The target is a type II toxin-antitoxin system HicB family antitoxin from a Burkholderiales bacterium, possibly a single domain of the protein.

Target sequence: MERFEYAVKLATAEEGGFVVTCRDLPQLVTQGEDEADALKEAVDAMDEVFAAYMLQGMTFPAPTKAKRGERLVAPPAETVAKAALYVAMREAGITKVQLAKKLGVDEKEVRRLLDPHYGSKLPRIAQAIDALGHRLVIGLETA

Starting nanobody, numbered sequentially along the chain: DVQLQASGGGSVQAGGSLRLSCVASQNLSIFNLMGWYRQVPGSQRERVALIRGERTKYAGSVEGRFTISRDNAKNSIYLQMNNLKPEDSAVYYCRALGGGMYWGQGTQVTVSS

Predicted structure:
Amino acid sequence: MERFEYAVKLATAEEGGFVVTCRDLPQLVTQGEDEADALKEAVDAMDEVFAAYMLQGMTFPAPTKAKRGERLVAPPAETVAKAALYVAMREAGITKVQLAKKLGVDEKEVRRLLDPHYGSKLPRIAQAIDALGHRLVIGLETA
Amino acid sequence: DVQLQASGGGSVQAGGSLRLSCVASQNLSIFNLMGWYRQVPGSQRERVALIRGERTKYAGSVEGRFTISRDNAKNSIYLQMNNLKPEDSAVYYCRALGGGMYWGQGTQVTVSS
């Protein structure tokens, strides 16, 4: 089962607040004025990193376990679903054009499903994942 | 290591404008957190403006008056400071985070009433 949740480190900043980094996603760096703001910024920064990974054809690294004091962060749930579609496409070895043909839609609609800044409905993302021989599974875990 | 060179400081009367520039010695990733900070002697360094990709964030005291921007082709960030006030007088520093923590040399901004 693929997971799209990564541990972040919050380090106190001399000017107040926290600097946020992620060892599994070296590109991720941001800052917040307090812990809550820093985690909110981390979600947004991770959303941007996910977008770049998908655009550049990069492989998502396996998440490492959170160390003491670290916090688990994921991008918005819609982005996670789109990342799952991206991984399913790479495993199937097909292009956006080929997926569009399988779904009976324009290639632009597939591009939108993979664009984390374009609103897509979960059933449509799940349908695309199903067409690739995968199943989107949504779980509930204790915080 | 990344070296940052800040420039564009100077003296201006209240209500005036200045544009600060910060050039990096190496290519900066779009994921680097870039920013402008300022410090008045005897006070703690204050965060003024941050930019990551296209996302910007400002200190409340400068919001609506200052604009941070980034030119990846020139490895540069800028701070456009409009409607300057005497309380904006400080040494301004640029900073880059990502793969390390790097500070530029300060550039003095002095706003007279």

Every structure and effect described here comes from a structure prediction model, and real binding may differ.

We begin in the binder's CDR1 with L33F, which is predicted to be strongly damaging. The leucine lies against T30 and Q31 on a strand of the target, while the phenylalanine keeps only Q31. Nearby, binder F31 loses its contacts with target Q27, V49 and A52. The rigid ring may fit this strand less well than a branched side chain, so we keep L33.

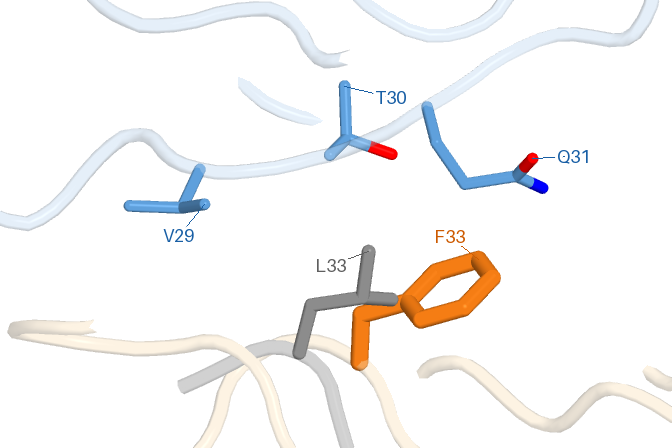
Binder mutation L33F beside target V29, T30 and Q31, with the old side chain in gray, the new one in orange and target residues in blue. Only one of the repeated predictions is pictured each time, with dashes for its possible hydrogen bonds; the text follows the consensus of the predictions, so the two can differ.

The next variant pairs L33N with L97Q in CDR3, and the prediction is highly deleterious. The model can no longer place the binder with confidence. The two leucines cover target V19, V29, T30 and Q31, and polar amides are probably poor partners for this partly hydrophobic surface. We cannot say which mutation matters more.

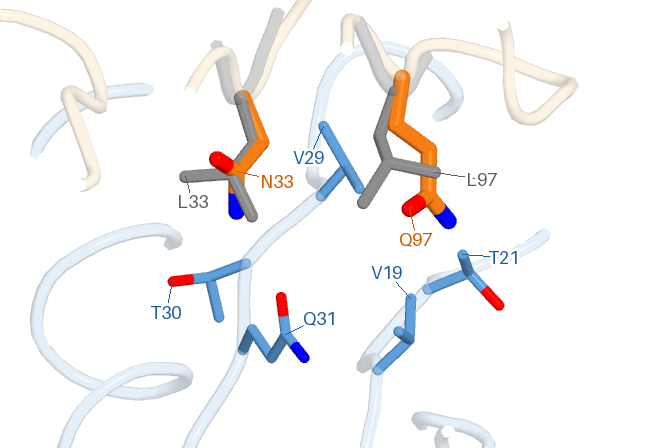
L33N and L97Q, overlaid on the earlier design's pose, with target V19, V29, T30 and Q31.

In CDR2, K57R is predicted to be advantageous. The lysine forms salt bridges with D37 and E41 on a target helix; arginine keeps them and also rests against E41. Its broad, flat guanidinium group plausibly suits these neighboring carboxylates better. In CDR1, binder F31 leaves the target and N32 meets target Q27. This variant becomes the current lead.

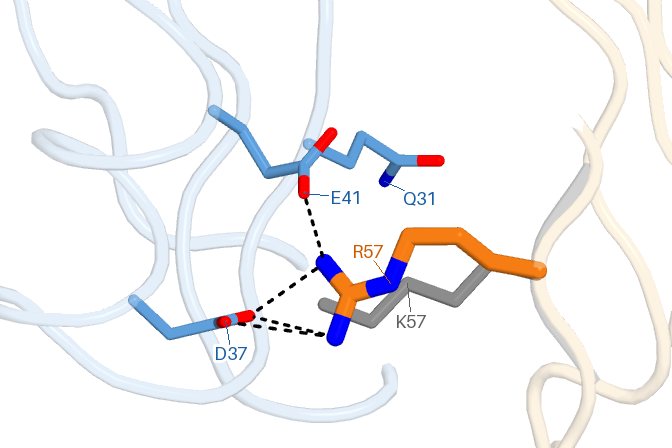
K57R with target Q31, D37 and E41.

Staying in CDR2, we come to G53Q, which is predicted to be neutral. Glycine only grazes target E48, and glutamine does no more. Binder F31 regains its contacts while N32 and L33 give up some of theirs. With no net benefit, the current lead stands.

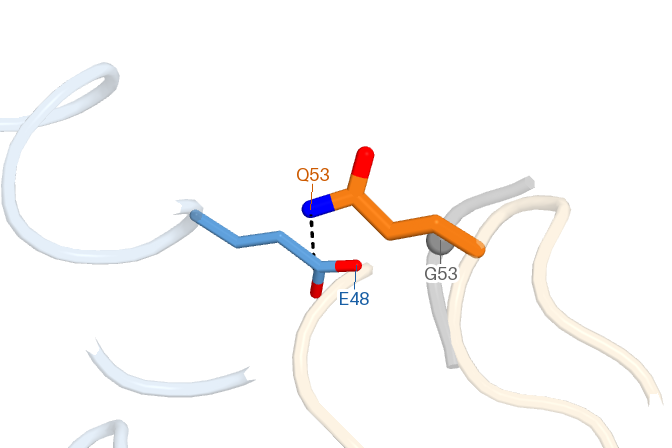
G53Q next to target E48.

At the same position, G53L comes out as deleterious in the prediction. Leucine does settle against target E48, and the backbone of binder E54 gains a hydrogen bond to that residue. However, binder R55 loses its salt bridge with target E41, and the CDR1 contacts shift again. The new contacts apparently do not pay for the rearrangement in this setting, and the mutation is set aside.

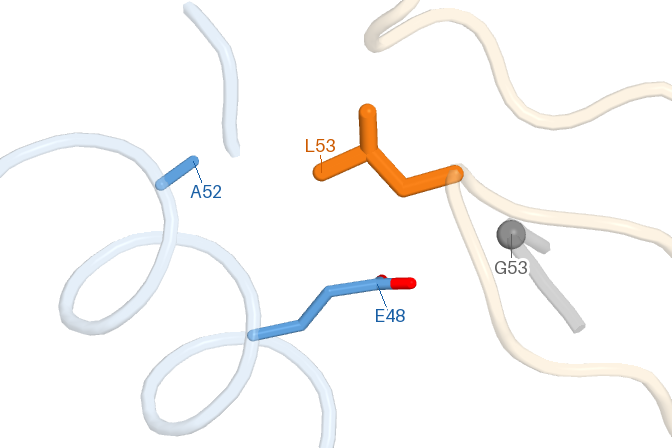
G53L with target E48 and A52.

Now take L50A together with R52Y, both in CDR2. The pair is predicted to be severely damaging, and no reliable binding pose emerges. Binder L50 only brushes target Q31, but R52 hydrogen-bonds to target T30, lies against A45 and forms salt bridges with E41, D44 and E48. Losing that positive charge is the likelier cause, although this variant does not separate the two mutations.

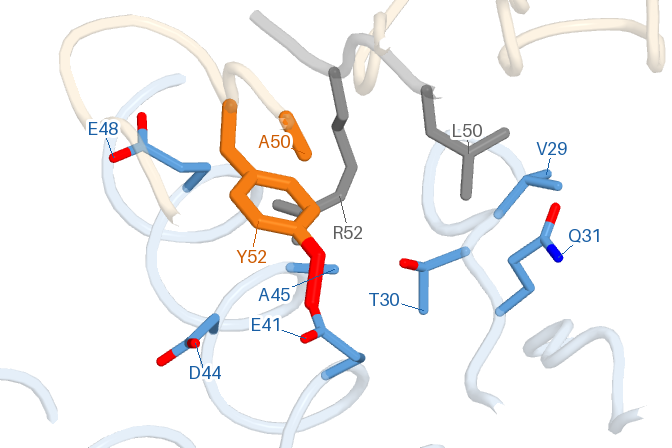
L50A and R52Y with target T30, Q31, E41, D44, A45 and E48.

For R57A, the predicted effect is strongly deleterious. Alanine has neither the reach nor the charge to pair with target D37 and E41 as arginine does, and the placement of the whole binder becomes uncertain. Since lysine and arginine both support a pose, a positive charge here looks like an anchor. R57 stays.

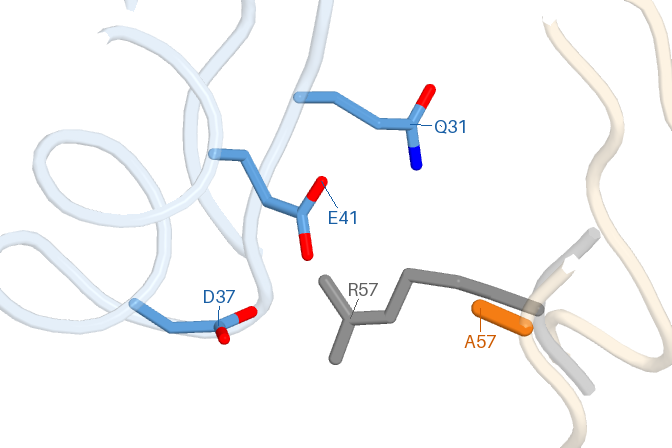
R57A with target Q31, D37 and E41.

Over in CDR3, R95N is predicted to be damaging. In the current lead the arginine makes only marginal contact with E15, on a target loop, and asparagine makes no consistent contact at all. But R95 forms a salt bridge with that glutamate in the starting design, so it may supply an attraction that a short, neutral side chain cannot. We keep the arginine.

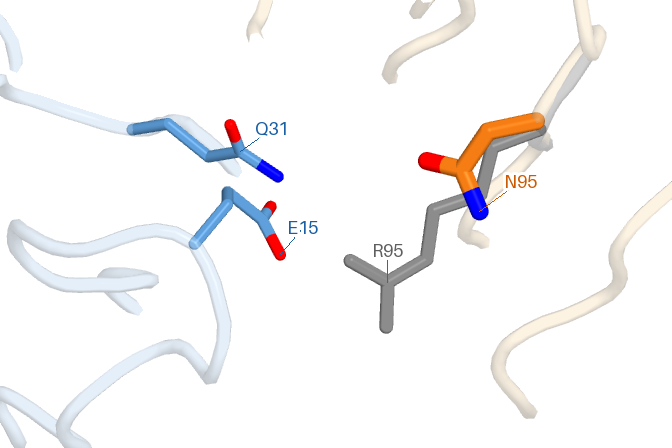
R95N with target E15 and Q31.

The following variant combines R52Q and G53S, and it is predicted to be highly damaging. The model finds no dependable pose. Glutamine can donate hydrogen bonds, but it cannot replace the arginine's salt bridges with target E41, D44 and E48. That again points toward the charge at binder position 52, though the serine may share the blame.

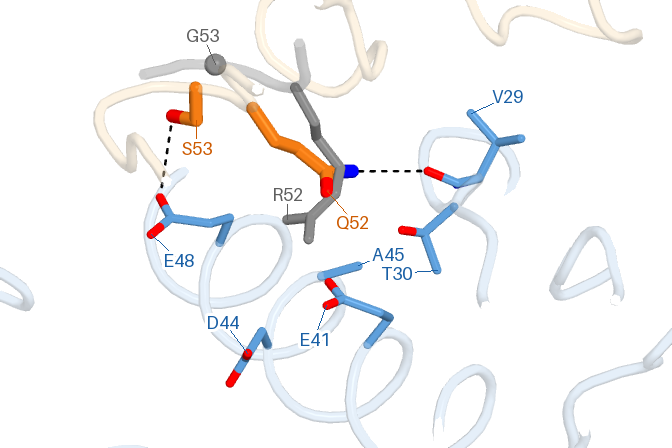
R52Q and G53S with target T30, E41, D44, A45 and E48.

Back in CDR3, L97Y is predicted to be tolerated, with no real gain or loss. Tyrosine sits against target V29 just as leucine does, so an aromatic ring seems able to provide the same nonpolar cover. The current lead retains its leucine.

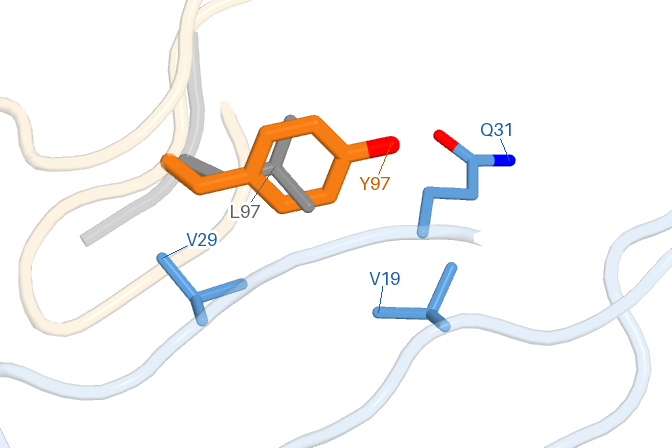
L97Y with target V19, V29 and Q31.

With L97R, we get a strongly deleterious prediction. The leucine's contact with target V29 gives way to a complex that the model cannot settle on. Although arginine serves well opposite the target's acidic residues, here it would bring a charge up against valine. Leucine and tyrosine presumably work because they offer a hydrophobic surface, and L97 remains.

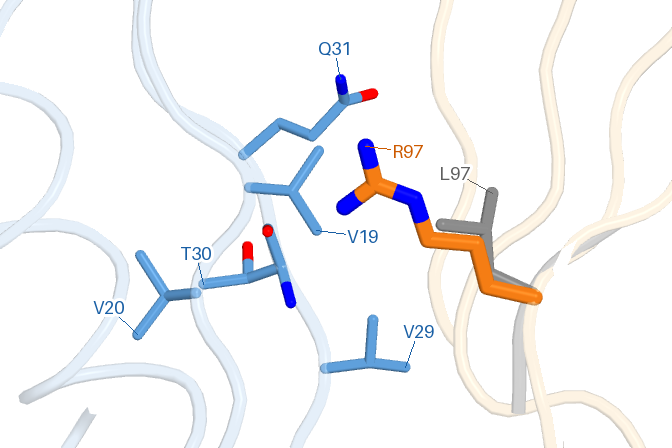
L97R, overlaid on the earlier design's pose, with target V19, V29, T30 and Q31.

Next, G53L is combined with E54W in CDR2, and together they are predicted to be beneficial. The original glycine and glutamate hardly reach target E48. Now both positions lie against it and hydrogen-bond to it through their backbones, and the tryptophan spreads across target A51, A52 and H117. Binder R55 gives up its salt bridge with E41 but gains a hydrogen bond to the backbone of target D44.

G53L alone was unfavorable, so the benefit appears to depend on the tryptophan, by itself or in concert with the leucine. It covers a small nonpolar patch and also removes a negative charge from beside an acidic helix. Both mutations enter the current lead.

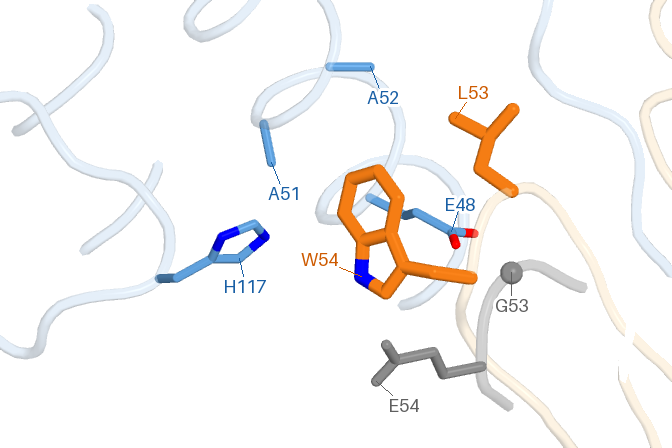
G53L and E54W with target E48, A51, A52 and H117.

From there, W54G is predicted to be very damaging. Glycine preserves the backbone hydrogen bond to target E48, but the side-chain contacts with E48, A51, A52 and H117 vanish. Farther away, binder L33, Y37 and Q44 lose contacts while R47 finds new partners. Glycine is uncharged too, so simply removing the glutamate is evidently not enough: the ring itself seems to matter. We keep W54.

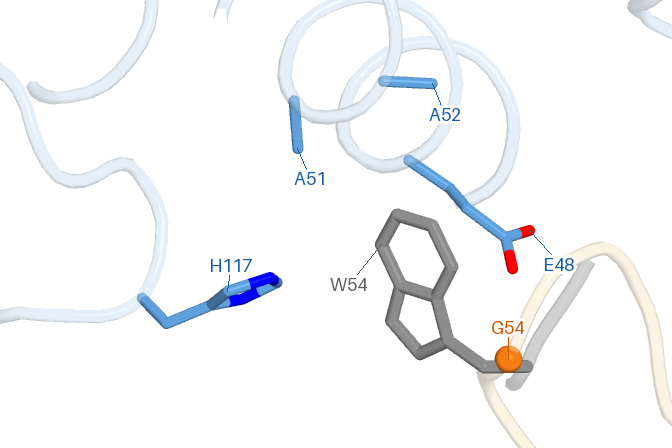
W54G with target E48, A51, A52 and H117.

One residue along, the prediction for R55K is deleterious. Arginine forms salt bridges with target D44 and D47 and hydrogen-bonds to the D44 backbone. Lysine keeps the D44 salt bridge and the contacts with E48, but loses D47 and the bond to the D44 backbone. The charge is unchanged, so the guanidinium's ability to engage several partners at once probably makes the difference. R55 is retained.

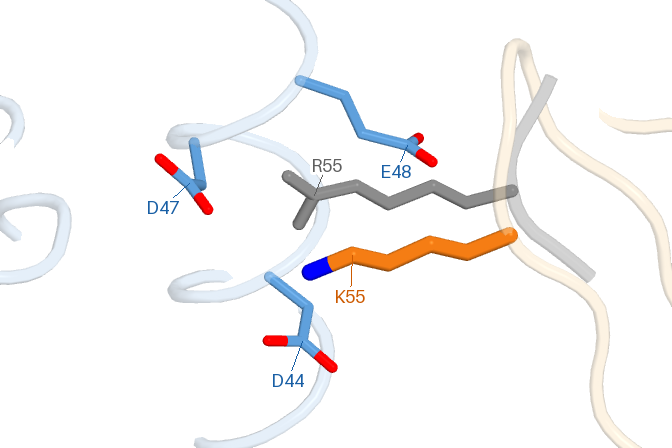
R55K with target D44, D47 and E48.

Then comes R52F, predicted to be severely deleterious. Phenylalanine can make neither the hydrogen bond to target T30 nor the salt bridges with E41, D44 and E48, and the model loses confidence in the pose. This time position 52 changes alone, which supports the idea that losing R52 could also account for the earlier tyrosine and glutamine results. The arginine stays.

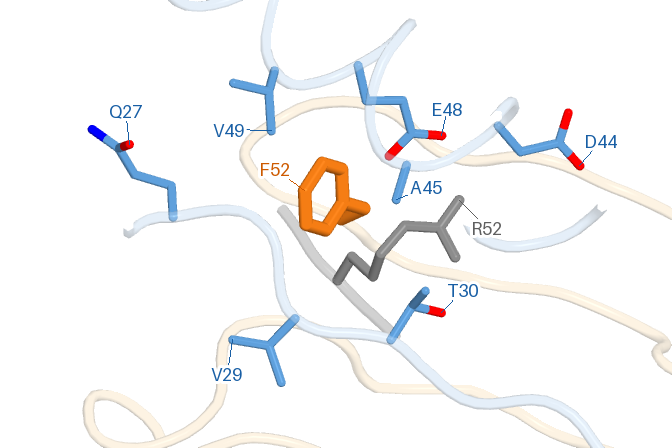
R52F with target T30, D44, A45 and E48.

In CDR1, N32L is predicted to be strongly damaging. Asparagine nestles against target Q27 and V29, whereas leucine holds no stable contact with the target. A hydrophobic residue might seem a natural partner for valine, but this one may be too bulky for the way the loop sits. It is not carried forward.

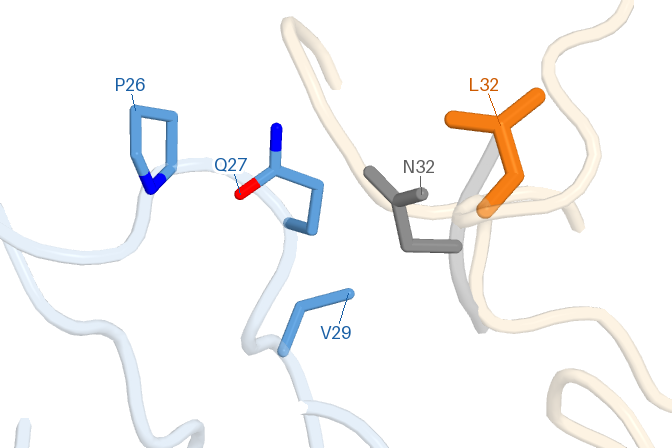
N32L with target P26, Q27 and V29.

Turning to CDR2, L50Y yields a damaging prediction. Tyrosine keeps the leucine's contact with target Q31 and adds a hydrogen bond to E41. Meanwhile, binder N32 leaves target Q27 and V29 as F31 moves in, and binder Q44 loses its hydrogen bond to the backbone of target E15. The larger ring may nudge the binder out of position at a cost the new bond does not repay, so L50 is kept.

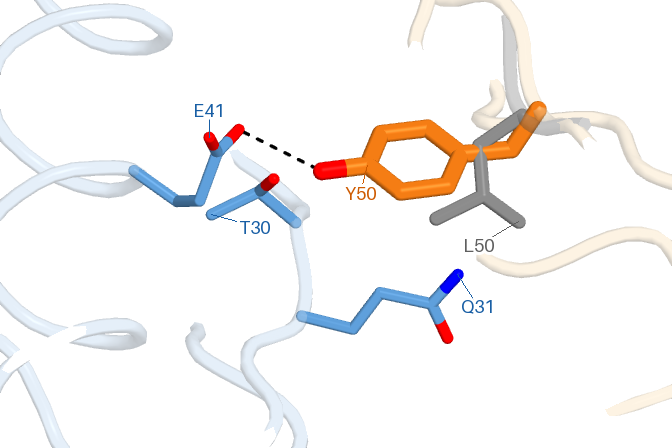
L50Y with target T30, Q31 and E41.

At binder position 32, N32G is predicted to be advantageous. Glycine only skims target Q27 and V29, where asparagine makes fuller contact, and the one gain is a distant hydrogen bond from binder Q44 to the backbone of target E14. The contacts do not really explain this result. Taken with N32L, it suggests that small size or backbone freedom helps this loop. The variant becomes the current lead.

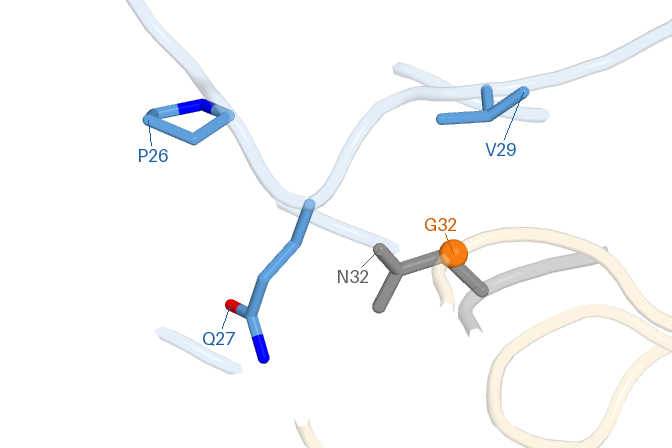
N32G with target P26, Q27 and V29.

That gives us the best design of the run, carrying N32G, G53L, E54W and K57R. It is predicted to be a large improvement on the start, with a confidently modelled interface.

Final sequence: DVQLQASGGGSVQAGGSLRLSCVASQNLSIFGLMGWYRQVPGSQRERVALIRLWRTRYAGSVEGRFTISRDNAKNSIYLQMNNLKPEDSAVYYCRALGGGMYWGQGTQVTVSS

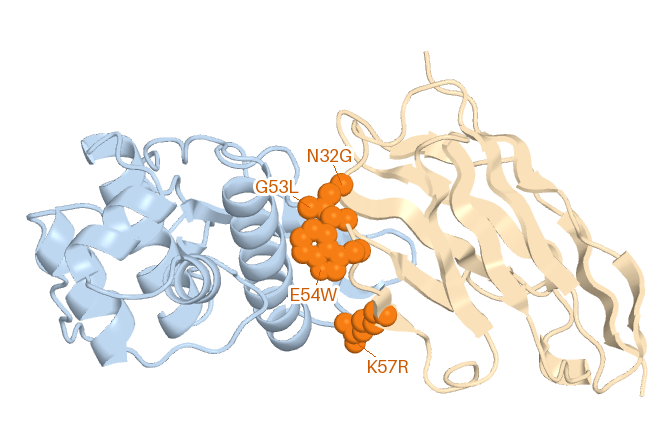
The final complex, with the target in pale blue, the binder in pale orange and side chains that differ from the start as orange spheres.

So what does this target want from a binder? The predictions favor, above all, positive charge facing the helix that carries target D37, E41, D44, D47 and E48. Binder R52 and R57 appear to anchor the pose, and arginine is preferred to lysine at both 55 and 57. Farther along that helix, they favor tryptophan at binder position 54 to cover target A51, A52 and nearby H117, with L53 supported only in its company.

Across the target strands bearing V19, V29, T30 and Q31, the predictions favor hydrophobic side chains of suitable size: leucine at binder positions 33 and 50, and leucine or tyrosine at 97. Glycine does best among the residues tried at 32. Around target E15, binder R95 is worth keeping, while framework residues Y37, Q44 and R47 add hydrogen bonds and salt bridges, though none of them was mutated.

The changes the predictions disfavor are neutralizing the interface arginines, stripping the ring from position 54, putting a charge at 97, and adding bulk at 32, 33 or 50, even when it brings a new hydrogen bond.